# Side-chain choices in a minibinder for an antitermination protein

A tryptophan marks this site on the Enterobacterales antitermination protein, in a mostly helical surface that mixes acidic and hydrophobic side chains. The starting design, an 81-residue minibinder, met that surface with two helices.

Target sequence: MHDMYEVLDRWGAWAAADNSGVDWQPIAAGFKGLLPHGKKIRLQCDDDEGIMIDGCVARLYKYKPDEYELIIAHFVIGISLRSIAKRRRCSDGTIRKQLQTALGFINGVMYMLK

Starting binder: SIVKRIIDTLKIIIPILHVILADLFSQRRKALAIVQSGKASKADKENHERIKRDYKFYHSLGHKTFPAKLENEVIYDALNQ

Here is the predicted structure of the unmutated complex.
């Protein structure tokens, strides 16, 4: 079994990269600080792996949107699990359990697609 | 309000992006298989690179809109509590 946390950490760095060239200033202006800026340099996966994992994560959106949100918030945006738990008004243990469930789902989808 | 306008726009854009990304995901798998066959032409290799570039473009567009949607829903939930 792969270390899925490290796999998603590299995917998250890849996913956070801005490749659109689109200026979202009018949309983002009302929510200063909503988009992450100046995060630590993280190792990225390559594009083939990134796209494959992204497709697996997208399948989570269809069936488990709260877990999808957790994956995006933590790995792409960089919100701590503790902060997510506070926003959802649940325990850190509940969030960690949801994370492990989401990682297991993504790992299973990745295995089936290979 | 600006918040409502942003949410309404995201509801239209996000489904379109999902369709585009799903199609590009399928195209990438086919293009990669050709490249890995050992018989890929220059055009086949360029097509594989184009598909990855297009995916990253639309994917970045989706991720720039998702954080704004998330924050709007949190604000909305807080106002209705």

All structures and binding outcomes here were predicted from modelled interfaces rather than measured. Each trial mutated the working design, the best variant up to that point, and was compared with it.

## Trial 1: S60Y

S60Y, in binder helix 2, left predicted binding about the same. Serine had hydrogen-bonded to the target backbone at A17 and N19, whereas tyrosine lay against target D18. The contacts gained and lost may have balanced, and serine stayed.

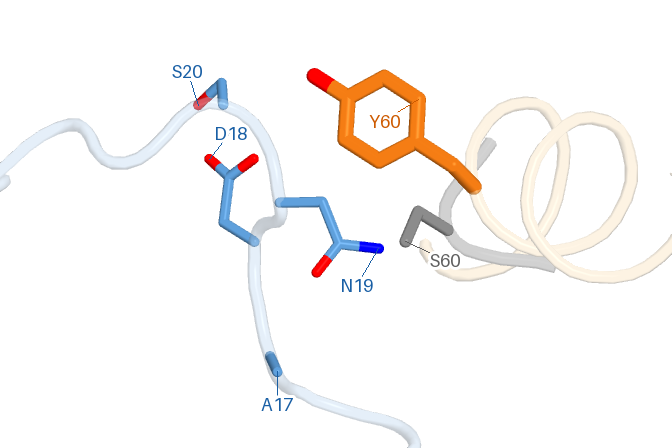
S60Y beside target A17, D18, N19 and S20, with the old side chain gray, the new one orange and target residues blue. Dashes in these pictures mark polar contacts in a single prediction; the text follows the consensus of the predictions, so the two can differ.

## Trial 2: N72R

N72R made no appreciable difference to the modelled interaction and was set aside. Neither side chain held a steady target contact from this helix 2 position, although the binder shifted on the site.

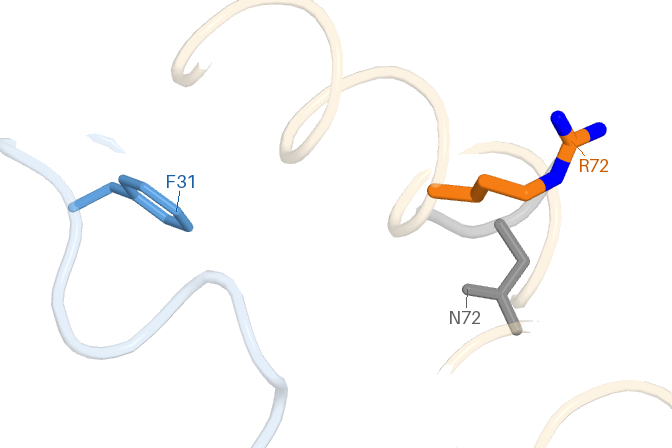
N72R with target F31.

## Trial 3: R28F+H59M

R28F+H59M was predicted to boost binding greatly. In helix 1, phenylalanine gave up arginine's salt bridge to target D48 and rested against D48, I51 and M52. In helix 2, methionine lost histidine's hydrogen bond to target D54 but stayed against it and reached W14. Better burial of nonpolar surface plausibly outweighed the lost polar bonds, though neither mutation was tested alone. Both entered the working design.

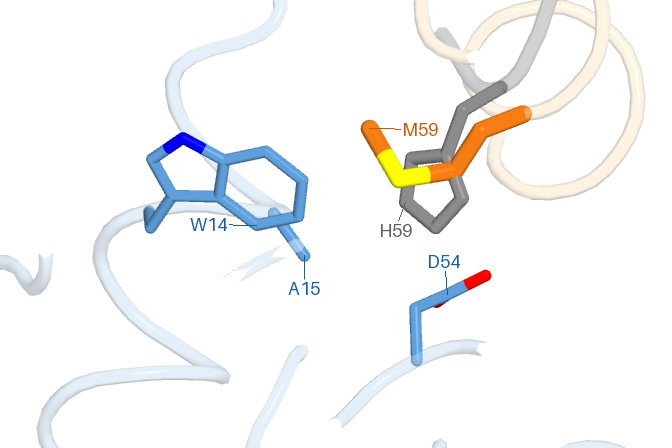
H59M with target W14, A15 and D54.

## Trial 4: K64R

With K64R, predicted binding held level. The helix 2 lysine had only grazed target D18, while arginine kept the positive charge and leaned on V22 in the same target loop. Lysine was retained.

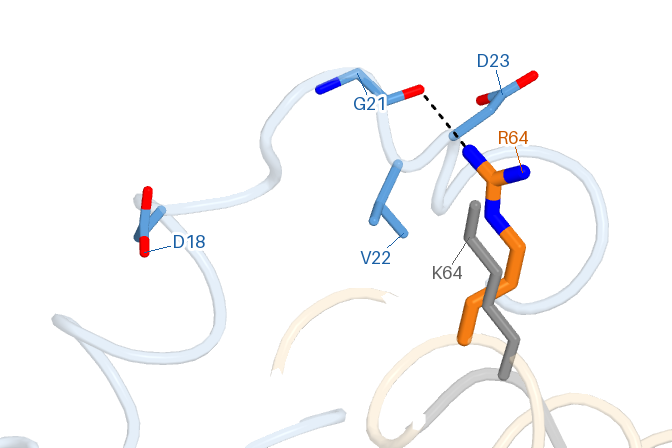
K64R with target D18, G21, V22 and D23.

## Trial 5: K52Y

K52Y was predicted to bind far worse and was dropped. From helix 2, lysine had formed a salt bridge with target D48 and touched I51. The tyrosine variant could not be placed reliably on the target, so lost charge and added bulk both remained possible causes.

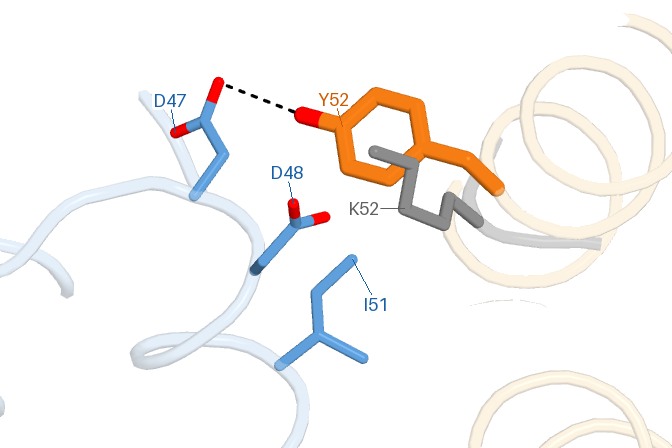
K52Y with target D47, D48 and I51.

## Trial 6: K52G

K52G left the modelled interaction about as strong as before. Glycine lost the salt bridge and scarcely reached target I51, while binder R29 and L32 picked up target M52. The charge therefore seemed dispensable, suggesting that tyrosine's difficulty had been its bulk. The working design kept lysine.

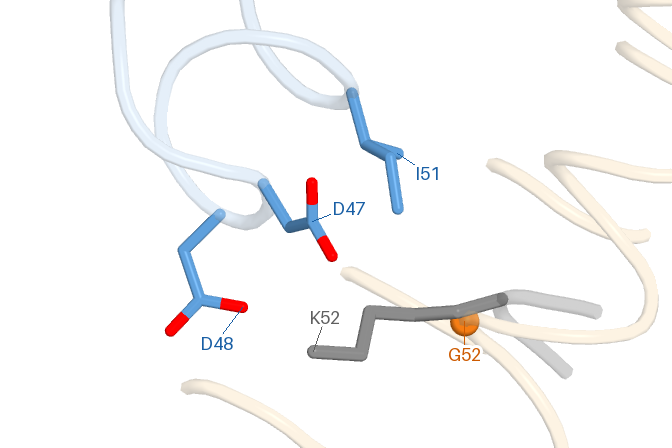
K52G with target D47, D48 and I51.

## Trial 7: F66I

The modelled interaction got stronger with F66I, which was carried forward. This helix 2 position still touched target E69 and I72 but released Y68. Nearby, binder H63 gained target I72, and binder K69 formed a salt bridge with target E69. The smaller, branched side chain may have let its neighbours settle closer.

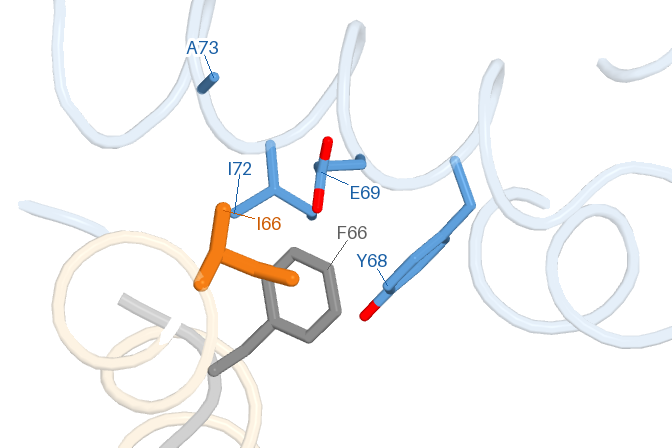
F66I with target Y68, E69, I72 and A73.

## Trial 8: F28S

F28S was predicted to diminish binding. The helix 1 phenylalanine had covered target D48, I51 and M52, whereas serine only brushed I51. A small polar side chain probably left this largely hydrophobic patch exposed, and phenylalanine stayed.

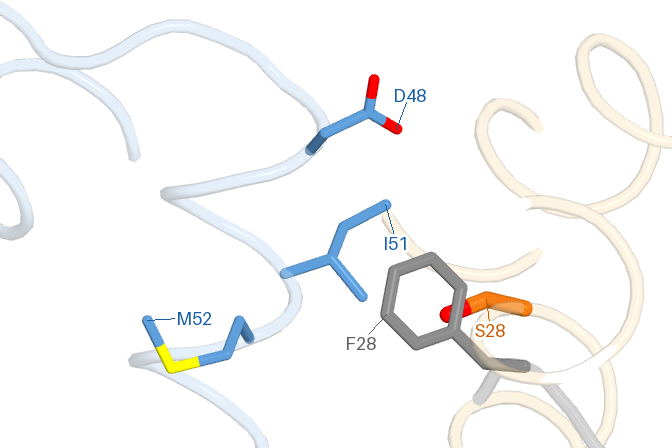
F28S with target D48, I51 and M52.

## Trial 9: H63Y

H63Y weakened the modelled interaction and was rejected. Tyrosine preserved the helix 2 histidine's hydrogen bond to target D54 and its packing against I72 and V76, and added A15 and W24. Binder M59, however, lost target A15. The larger ring may have crowded its neighbour, a cost that extra contacts can conceal.

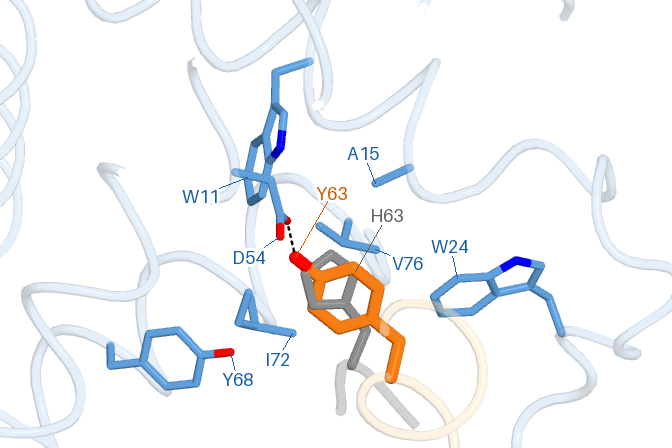
H63Y, with the old binder laid onto the new pose, among target A15, W24, D54, I72 and V76.

## Trial 10: R29S+I66L

The R29S+I66L variant was predicted to bind worse, and neither mutation was kept. In helix 1, serine lost arginine's contact with target L113. In helix 2, leucine touched target E69 and I72 as isoleucine had. Either the shorter reach or the altered branching could have been responsible.

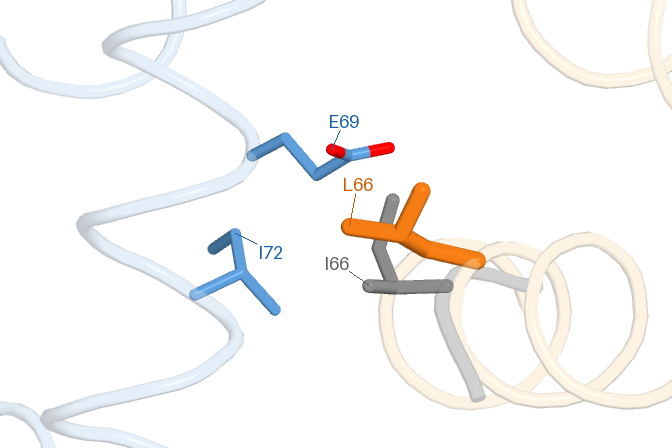
I66L, with the old binder laid onto the new pose, beside target E69 and I72.

## Trial 11: F28I+H48K

The modelled interaction got much weaker with F28I+H48K. Isoleucine in helix 1 kept target I51 but lost D48 and M52, while lysine in helix 2 replaced histidine's hydrogen bond to target D48 with a salt bridge. The binder also shifted position. The loss could not be assigned to either mutation, and both were discarded.

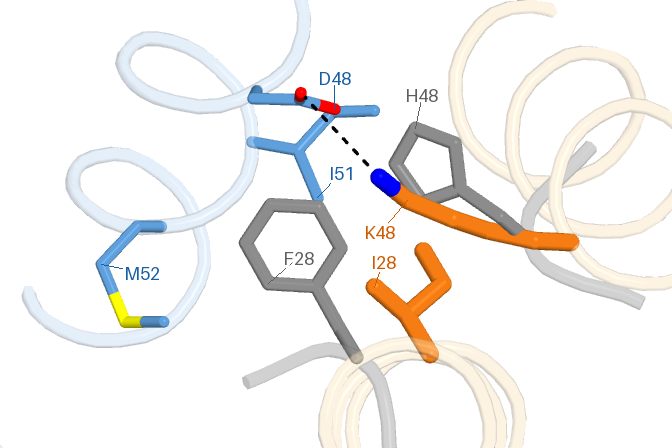
F28I+H48K with target D48, I51 and M52.

## Trial 12: P67K

P67K was predicted to boost binding and joined the working design. Both residues touched target I77, but elsewhere binder P15 gained target Y61, and binder H18 and I66 engaged target Y68, by a hydrogen bond and by packing respectively. Binder H63 lost its hydrogen bond to target D54. Proline disrupts helical backbones, so replacing it may have helped helix 2 seat itself.

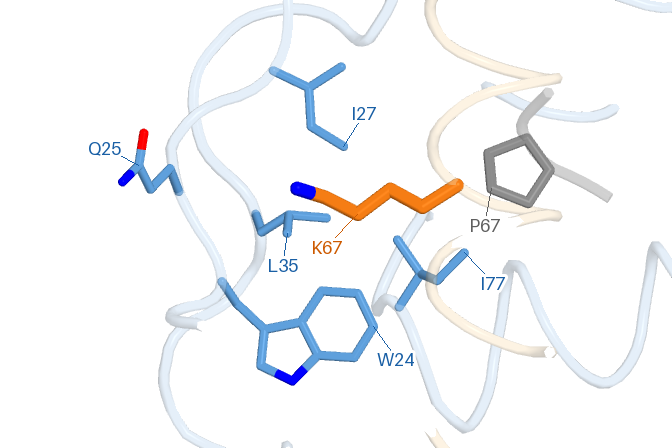
P67K with target W24, Q25, I27, L35 and I77.

## Trial 13: P15K

Predicted binding was essentially unchanged by P15K. This helix 1 proline had rested on target Y61, which lysine only skimmed, so that contact seemed to matter little. Proline remained.

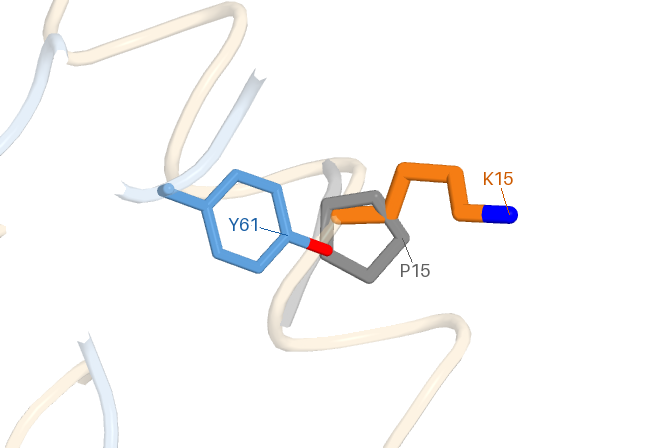
P15K with target Y61.

## Trial 14: K52H+E71D

K52H+E71D, both in helix 2, was predicted to bind about equally well and was not adopted. Histidine stayed against target D47 and I51 and replaced the salt bridge to D48 with a hydrogen bond. The shorter aspartate lost glutamate's contact with target F31.

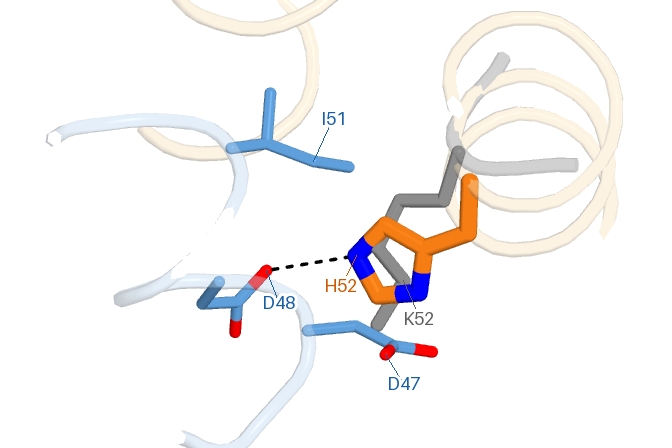
K52H with target D47, D48 and I51.

## Trial 15: F28L

F28L had little effect on predicted binding. Leucine in helix 1 held target I51 while giving up D48 and M52. Set against the serine result, this suggested that firm hydrophobic contact with target I51 mattered more than an aromatic ring. Phenylalanine was retained.

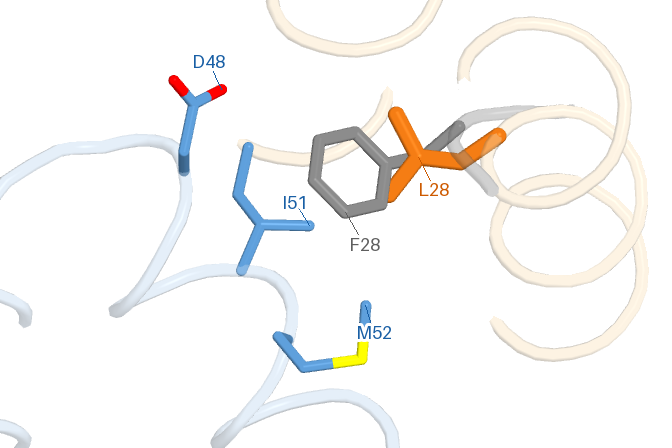
F28L with target D48, I51 and M52.

## Trial 16: K67Y

The modelled interaction stayed about level with K67Y, so lysine remained. Tyrosine kept this helix 2 position on target I77 and added W24. That such different side chains performed alike supported the idea that the earlier gain came from removing proline.

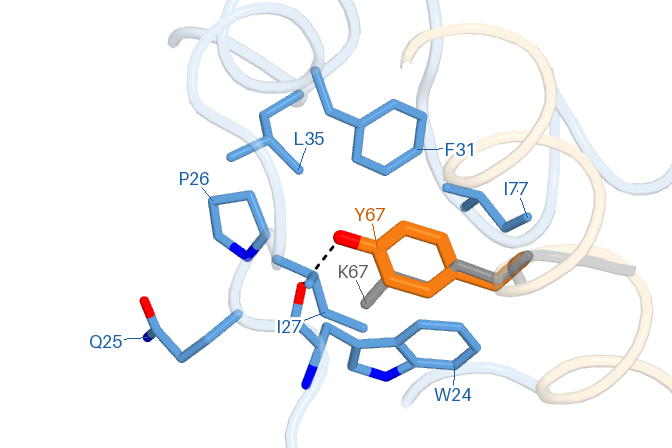
K67Y with target W24, I77 and neighbouring residues.

## Trial 17: H18N

H18N was predicted neither to boost nor to diminish binding appreciably. The helix 1 histidine had touched target A58 and Y61 and hydrogen-bonded to Y68, while asparagine kept only Y61. The contacts did not clearly explain this tolerance. Histidine stayed.

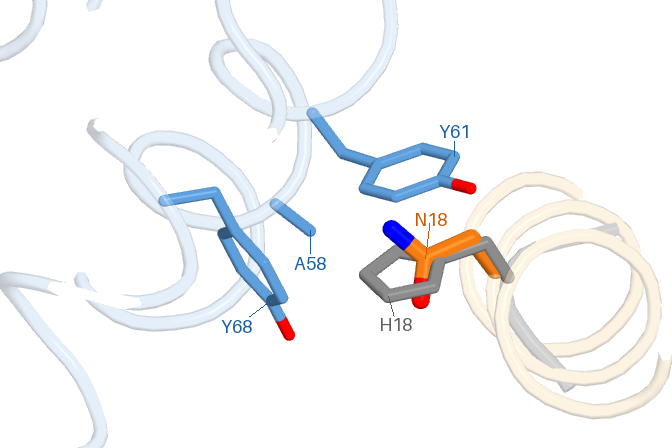
H18N with target A58, Y61 and Y68.

## Trial 18: K52H+E71G

K52H+E71G left predicted binding much as it was and was not kept. In helix 2, histidine again hydrogen-bonded to target D48, and glycine lost the contact with target F31. The binder's E71 side chain appeared dispensable, at least alongside K52H.

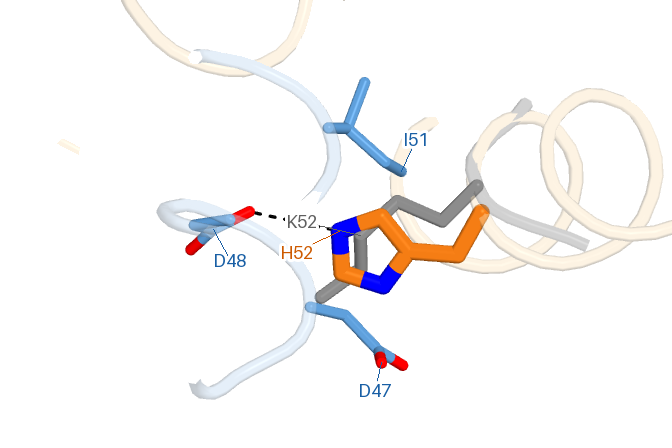
K52H with target D47, D48 and I51.

## The final design: R28F+H59M+F66I+P67K

The best design in the series carried R28F+H59M+F66I+P67K and was predicted to bind far better than the start, with a confidently modelled interface.

Final binder: SIVKRIIDTLKIIIPILHVILADLFSQFRKALAIVQSGKASKADKENHERIKRDYKFYMSLGHKTIKAKLENEVIYDALNQ

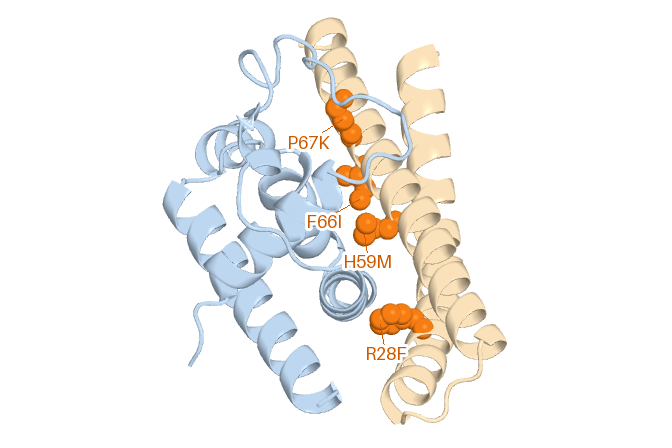
The whole final complex, with the target pale blue, the binder pale orange and side chains that differ from the start as orange spheres.

## What this target wants from a binder

The predictions favored hydrophobic side chains even beside the target's acidic residues: phenylalanine or leucine at binder position 28 over target I51, and methionine at binder position 59 against target W14 and A15, although methionine's contribution was never isolated. Further along helix 2, they favored histidine over tyrosine at 63 and isoleucine over phenylalanine at 66, both facing target I72, and lysine or tyrosine over proline at 67, facing target I77.

Binder F25 covered target I51, M52 and L113, binder Y55 hydrogen-bonded to target D54, and binder K56, K69 and D77 paired with target D47, E69 and R87 respectively. These positions were never varied, so their value remained untested. Binder positions 15, 18, 60, 64, 71 and 72 tolerated the substitutions tried, and 52 accepted glycine or histidine.

The predictions argued against serine at binder position 28, tyrosine at 52 or 63, proline at 67, and the combinations R29S+I66L and F28I+H48K. Overall, they appeared to reward well-fitting nonpolar side chains and an undisturbed helix 2 more reliably than added bulk or salt bridges.